Student: The target is the YbjN domain-containing protein from Polyangiaceae, and the binder is a 71-residue minibinder.
Target sequence: MARPRSVYERQQRGVTTLDPRCDAVPNPPPMDLATLKSWIDGLGYRADIENASTLRVRPREEGVAAFPPFFIQHAEGWVVLSMLDVLGSDAKLVSELPVHLLEANRDMRLAKFAFDEHDQPLLCAELPTESLDQAELADAVERLIQYSATYRRIITGVIALPRPTSG
Starting design: SDEEWEEFRRELFRLLLALQREVEKAKNKEERMKVFEKYKKEYSPIVKAANSDLEAAEKFFDDDFEFFLRR

Structure prediction before any mutation:
């Protein structure tokens, strides 16, 4: 039985929208740095391009709620969020710092402390790009900001106590 | 000794982590205040046992209290 040509031609013309009530793009474009910047700007931060794969995230206005140097990198299927200088310079004076960071890691979700190649603490999170949307990025950004503030307070509190000189 | 001081800092850090966990579970400001007062009672004896400057430690702990209340 012959199939109507017009029905076949409509399907072959590659109509990407089969529902006339839907005008949304069927698939999001592949992740790129410009999309990440747009999402960060839309969250109320300022995203500056540092290089082809890296954003620097800053508070929207100078003097507003500062946080440590905060970078977002996109490479090879991953978005990596990193905060540097998270604990201040006095933290490395505490010999048990690595144990403190491992204990804090147990309590955090998505994020972890690590040491960089200069033995400086950093706080980071990693998201695969294939399923990434703005809400997931927003969650990761806000976690890093909140965790850095929380654990900086806790750790600096422990190291601020003077050691008794006489024992 | 250095080992005793390190152990003290470990105990204090664990106390502050426990405080943070309970503050995150609290449903409102009144419950956060109850949590903070509970841990303040445990904090001062630990600091005193280490023979540390108790006045400076109490000031720092109270500053953390305001940090936790803002959340």
């Amino acid at each position: 039985m012959a199939r109507p040509r017009s029905v076949y031609e409509r399907q072959q013309r590659g109509v990407t929208t089969l529902d006339p009530r839907c005008d949304a793009v069927p698939n999001p474009p592949p992740m790129d740095l410009a999309t990440l910047k747009s999402w960060i700007d839309g969250l109320g931060y300022r995203a500056d391009i540092e290089n082809a794969s890296t954003l620097r995230v800053r508070p929207r206005e100078e003097g507003v709620a500062a946080f440590p140097p905060f970078f977002i990198q996109h490479a090879e299927g991953w978005v990596v969020l990193s905060m540097l200088d998270v604990l201040g310079s006095d933290a490395k004076l505490v010999s048990e710092l690595p144990v403190h960071l491992l204990e804090a890691n147990r309590d955090m979700r998505l994020a972890k402390f690590a040491f960089d190649e200069h033995d400086q603490p950093l706080l980071c999170a990693e998201l695969p790009t294939e399923s990434l949307d703005q809400a997931e990025l927003a969650d990761a950004v806000e976690r890093l900001i909140q965790y850095s503030a929380t654990y900086r307070r806790i750790i600096t509190g422990v190291i601020a106590l003077p050691r008794p000189t006489s024992g | 000794s250095d080992e005793e001081w390190e152990e003290f800092r470990r105990e204090l850090f664990r106390l502050l982590l426990a405080l943070q966990r309970e503050v995150e579970k609290a449903k409102n400001k009144e419950e956060r205040m109850k949590v903070f007062e509970k841990y303040k009672k445990e904090y001062s004896p630990i600091v005193k046992a280490a023979n540390s400057d108790l006045e400076a430690a109490e000031k720092f702990f109270d500053d953390d209290f305001e940090f936790f209340l803002r959340r």
Every structure and every binding outcome discussed here is a computed prediction, not a laboratory observation. The first mutant is R14M/D53V/A57G, with one edit in helix 1, one in a loop and one in helix 3. How does it compare with the starting design?

Tutor: Predicted binding is reduced, so the starting design remains the best design so far. In that design, binder R14 forms a salt bridge with target E103, D53 packs against target P162, and A57 only grazes target L161. The mutant's modelled pose is too uncertain to show what replaces these contacts. M14 cannot carry the charge that pairs with E103, which may contribute, but the three edits are not separated.

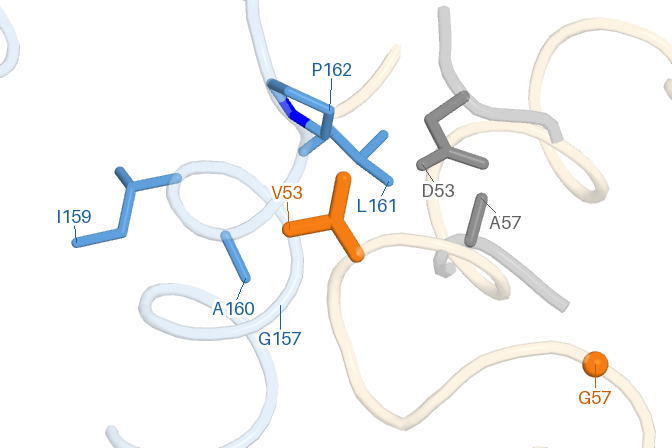
The D53V and A57G edits laid onto the earlier design's pose, with old side chains gray, new ones orange, and target residues G157, I159, A160, L161 and P162 blue. The close-ups each come from a single predicted structure, whose polar contacts are dashed; the description keeps to bonds found in a majority of the models.

Student: Next is a single edit in a binder loop, N51D. It swaps a neutral side chain for a negatively charged one of similar size. What happens?

Tutor: This mutant is inferior by the score, and the starting design stays in place. N51 packs on target P164 before the edit. No dependable pose emerges for D51, so the contacts don't explain the drop. Because the edit is alone, though, the predicted loss does belong to it.

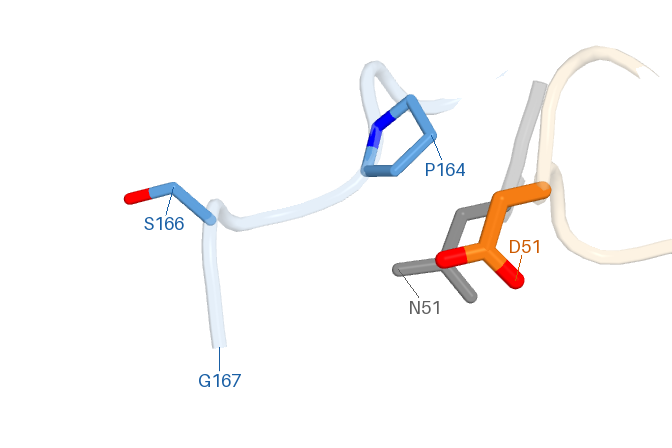
The N51D edit near target residues P164, S166 and G167.

Student: Now R9Y/R21I, which removes two arginines from helix 1. Does the binder miss them?

Tutor: Apparently so: predicted binding is greatly reduced, and the mutant is not carried forward. In the best design so far, R9 packs on target E96 and V158 and forms a salt bridge with E96, while R21 packs on D107 and pairs with its charge. The new pose is unreliable, but neither tyrosine nor isoleucine can form those salt bridges, a likely reason for the fall. The share owed to each edit is unknown.

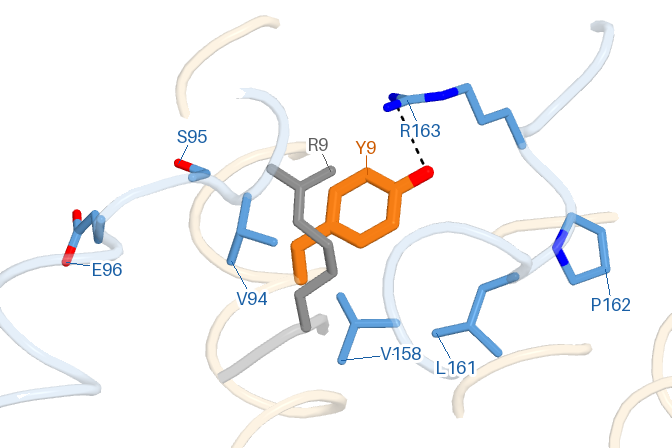
The R9Y edit near target residues V94, S95, E96, V158, L161, P162 and R163.

Student: E6I is a single edit in helix 1, from a charged side chain to a greasy one. How does it fare?

Tutor: Predicted binding is improved, so E6I is carried forward. Binder E6 packs on target E96 even though both are negatively charged. I6 keeps the packing without the matching charge, so relief from repulsion is a plausible cause.

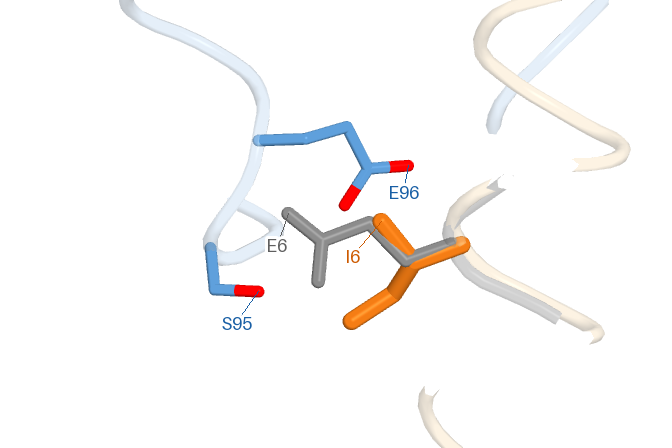
The E6I edit near target residues S95 and E96.

Student: With I6 in place, the next mutant is R10D/F13M, also in helix 1. One edit reverses a charge and the other replaces an aromatic ring with a flexible chain. What is the outcome?

Tutor: It is inferior by the score, so the design with I6 remains the best. R10 had packed on target E96 and H100 and formed a salt bridge with E103. D10 hydrogen-bonds to H100 but sits close to the like-charged E96. M13 keeps F13's contacts with H100, I154, I155 and V158, and adds V94. Nearby, the salt bridges from R9 to E96 and from R14 to E103 disappear. The contacts point towards the charge reversal as the problem, though the edits were made together.

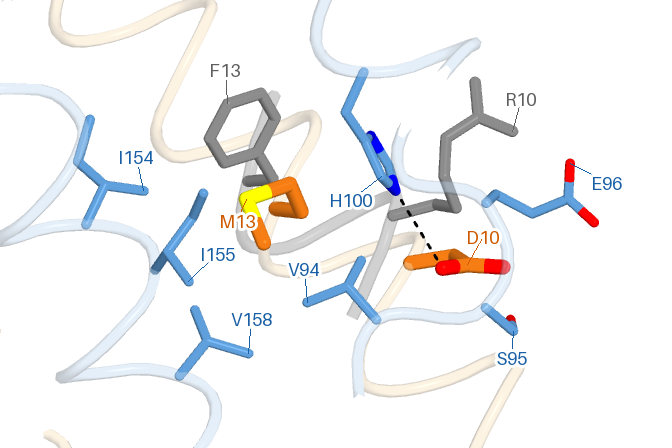
The R10D and F13M edits near target residues V94, S95, E96, H100, I154, I155 and V158.

Student: F67Y comes next, in helix 3. It adds a hydroxyl to an aromatic ring. Does that matter?

Tutor: Predicted binding is essentially unchanged, and the edit is not kept. Both F67 and Y67 pack on target R153. Keeping the ring probably keeps most of what this position offers. Q20 and F68 also pick up contacts with R153, without a visible benefit.

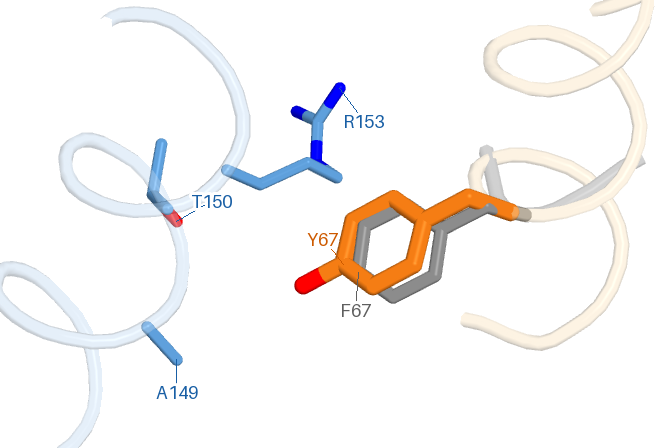
The F67Y edit near target residues A149, T150 and R153.

Student: Then Q20L/D64L, which puts leucine at one position in helix 1 and one in helix 3. D64 is charged, so what does the swap do?

Tutor: Predicted binding is much improved, and both edits join the best design so far. Q20 had packed on target T150 and I154; L20 packs on T150 and Y151. D64 gives up a salt bridge with target R153, and L64 packs on I154 instead. Greasy side chains plausibly suit this patch better, enough to outweigh the lost charge pair, but the gain can't be divided between the two edits. Loop residues N51, S52 and D53 also gain contacts with P162 or P164.

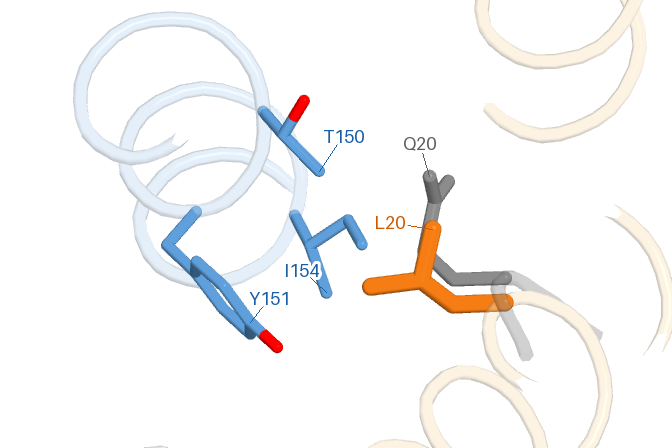
The Q20L edit near target residues T150, Y151 and I154.

Student: Next is W5Y/L12I/F67Y. The first two edits are in helix 1, and the third returns to a helix 3 position already seen. Where does this mutant land?

Tutor: It is superior by the score and becomes the best design so far. W5 packs on target P162, R163 and P164. Y5 keeps all three, adds L161, and hydrogen-bonds to L161's backbone. At position 12, packing moves from V158 to L161, while Y67 keeps R153 but loses A149 and T150. The tyrosine at position 5, both aromatic and polar, may help, but the trio was never split.

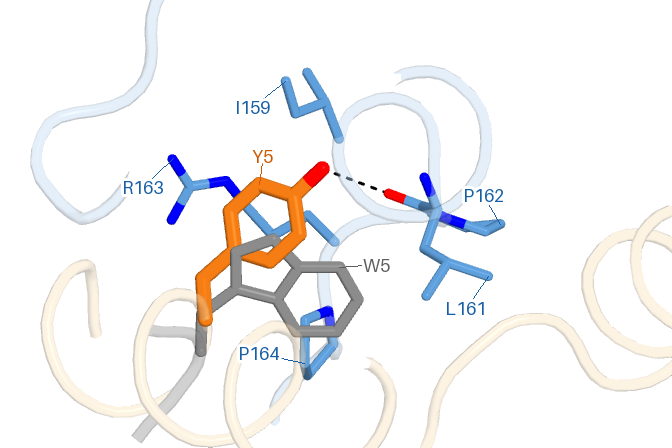
The W5Y edit near target residues I159, L161, P162, R163 and P164.

Student: The following mutant, L17P/R21F/A57V, places a proline and a phenylalanine in helix 1 and a valine in helix 3. What is the prediction?

Tutor: Predicted binding is greatly reduced, so nothing is carried forward. L17 had packed on target E103; P17 packs on D107. R21 had a salt bridge with D107, whereas F21 has no lasting contact with the target. Position 57 only grazes L161 either way. The lost charge pair probably contributes, but proline is also a poor fit inside a helix, and the edits can't be judged apart.

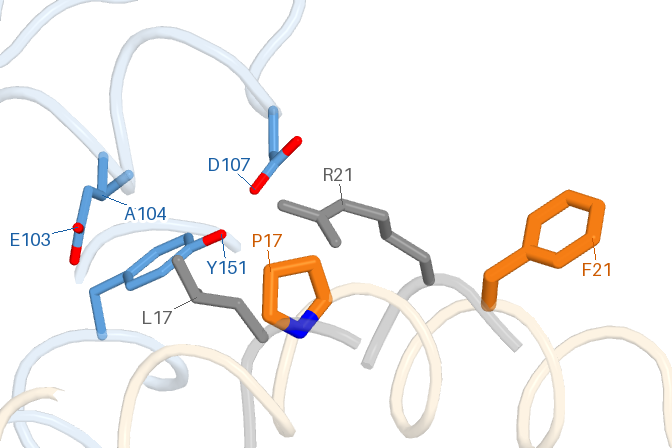
The L17P and R21F edits near target residues E103, A104, D107 and Y151.

Student: What about D2E/F8V/F60Q? It lengthens an acid, shrinks an aromatic in helix 1, and makes an aromatic in helix 3 polar.

Tutor: This one is far inferior by the score, and the best design so far stands. E2 keeps D2's salt bridge with target R163. V8 still packs on L161 but loses P164. F60 had packed on G157 and V158; Q60 instead packs on A160 and hydrogen-bonds to its backbone. Losing aromatic bulk at positions 8 and 60 is a reasonable suspect, with no way to say which matters more.

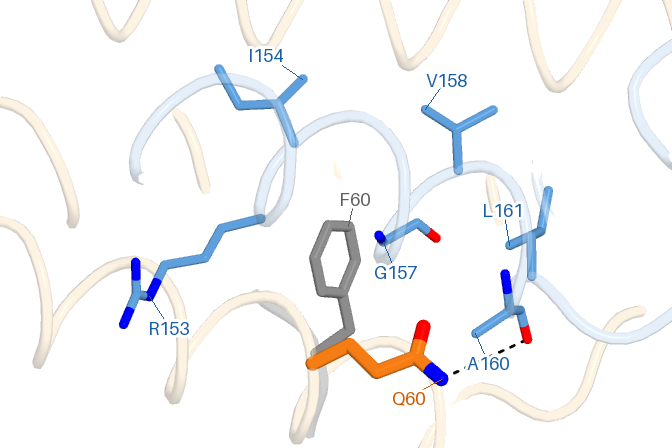
The F60Q edit near target residues R153, I154, G157, V158, A160 and L161.

Student: Position 60 comes up again in I6Y/F60N, alongside a larger side chain at position 6. Does this pairing do any better?

Tutor: Predicted binding is reduced compared with the best design so far, which is retained. Y6 packs on target E96, just as I6 did. N60 only brushes G157, A160 and L161, where F60 had packed firmly on G157 and V158. The small polar side chain probably fills this greasy spot poorly, though I6Y may share the blame.

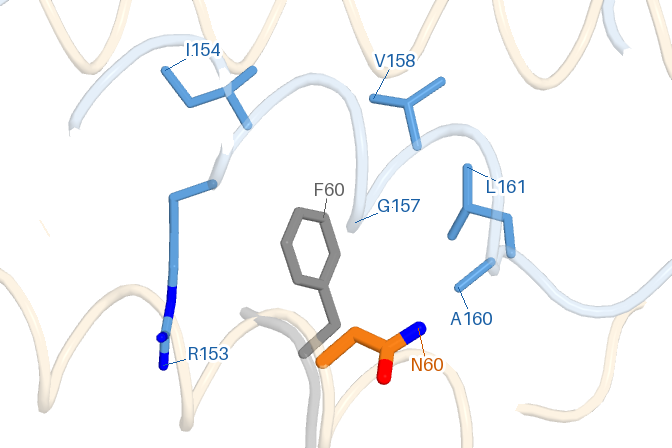
The F60N edit near target residues R153, I154, G157, V158, A160 and L161.

Student: Now Y67W alone, giving helix 3 a bigger aromatic. Is bigger better?

Tutor: Not noticeably: predicted binding is about the same, and Y67 stays. W67 packs on target A149 and T150 as well as R153. Meanwhile A56 loses P162, F60 loses V158 and F68 loses T150. The gains and losses may simply offset each other.

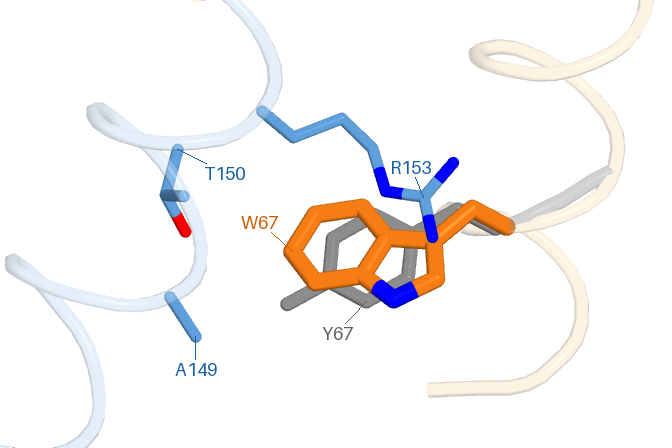
The Y67W edit near target residues A149, T150 and R153.

Student: I12V/S52T/F68I trims helix 1, enlarges a loop side chain and removes an aromatic from helix 3. What changes?

Tutor: The score barely moves, so the mutant is not adopted. V12 packs on target L161 as I12 did. T52 keeps the hydrogen bond to P162's backbone, adds one to R163's backbone, and packs on P162. F68 had packed on T150, but I68 has no stable target contact. Gains at 52 may be balancing the loss at 68; the combined result can't confirm it.

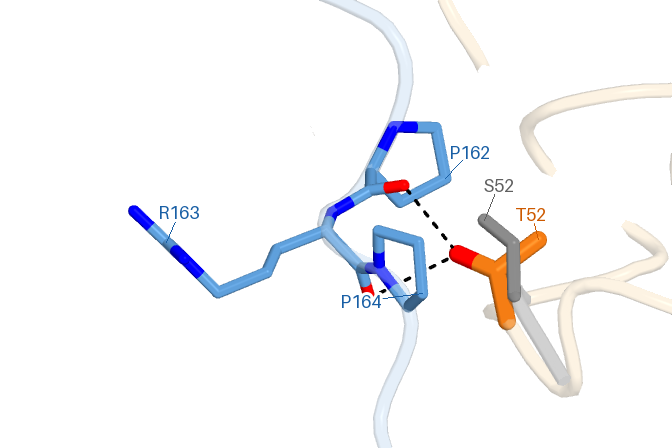
The S52T edit near target residues P162, R163 and P164.

Student: R71L changes the binder's last residue from charged to greasy. Does the end of the chain matter?

Tutor: Predicted binding is unchanged, and R71 is kept. R71 hydrogen-bonds to target T150; L71 merely skims Q146. That hydrogen bond seems to add little, perhaps because it sits at the chain's end.

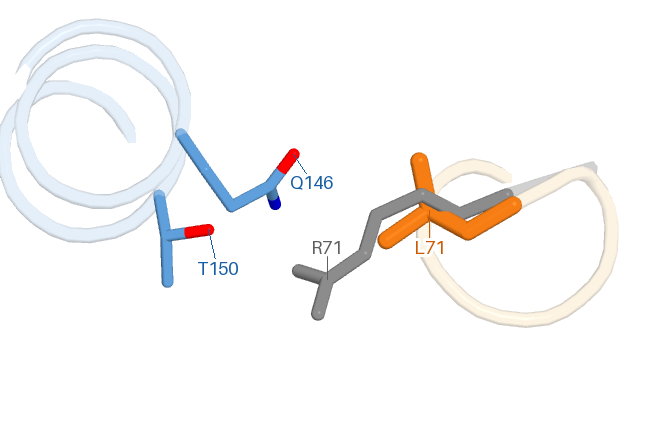
The R71L edit near target residues Q146 and T150.

Student: L17V revisits position 17 in helix 1, this time alone and with a modest trim. Is valine enough?

Tutor: No, predicted binding is reduced, and L17 remains. Leucine packs on target E103, while valine only touches D107 lightly. The shorter side chain probably reaches too little of the target, and here the loss belongs to this edit alone.

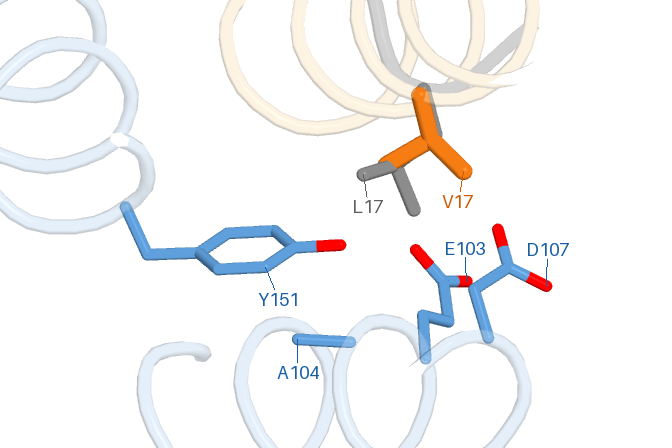
The L17V edit near target residues E103, A104, D107 and Y151.

Student: And R71A, which cuts the last side chain down to almost nothing?

Tutor: Predicted binding is again unchanged, so the best design so far keeps R71. A71 has no stable target contact, and the hydrogen bond to T150 is gone. This agrees with R71L: the arginine looks dispensable.

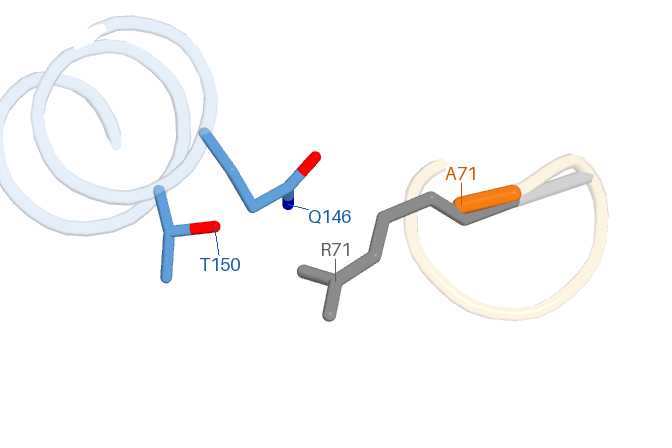
The R71A edit near target residues Q146 and T150.

Student: Which design comes out on top, then?

Tutor: The one carrying W5Y/E6I/L12I/Q20L/D64L/F67Y, whose predicted binding is much improved over the starting design.
Best design: SDEEYIEFRREIFRLLLALLREVEKAKNKEERMKVFEKYKKEYSPIVKAANSDLEAAEKFFDDLFEYFLRR

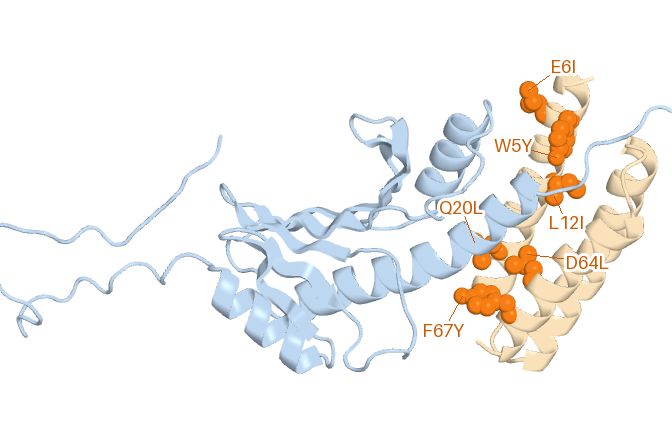
The whole complex, with the target pale blue, the binder pale orange, and the side chains that differ from the start shown as orange spheres.

Student: So what does this target want from a binder?

Tutor: The predictions favor a helix 1 that combines greasy and positively charged side chains. F8, F13 and L16 pack on the target's greasy residues, including I154, V158 and L161. R9, R10 and R21 face its acidic E96, E103 and D107. Both mutants that lost R21 fell far, though always with other edits, so keeping arginine there is the safer choice. Avoid placing acids near E96: E6I improved the score alone, and R10D appeared in a weaker pair.

At position 17, leucine is favored over valine. At 20 and 64, leucines are favored as a pair. Position 60 seems to want an aromatic against G157 and V158, since both mutants with a polar replacement did worse, again in combinations. Position 67 accepts phenylalanine, tyrosine or tryptophan about equally. At position 5, tyrosine reaches L161 through P164, but its benefit was seen only within a trio.

In the loop, keep N51, which hydrogen-bonds with T165 in the best design; N51D alone lowered the score. Position 71 is free to vary, at least to leucine or alanine.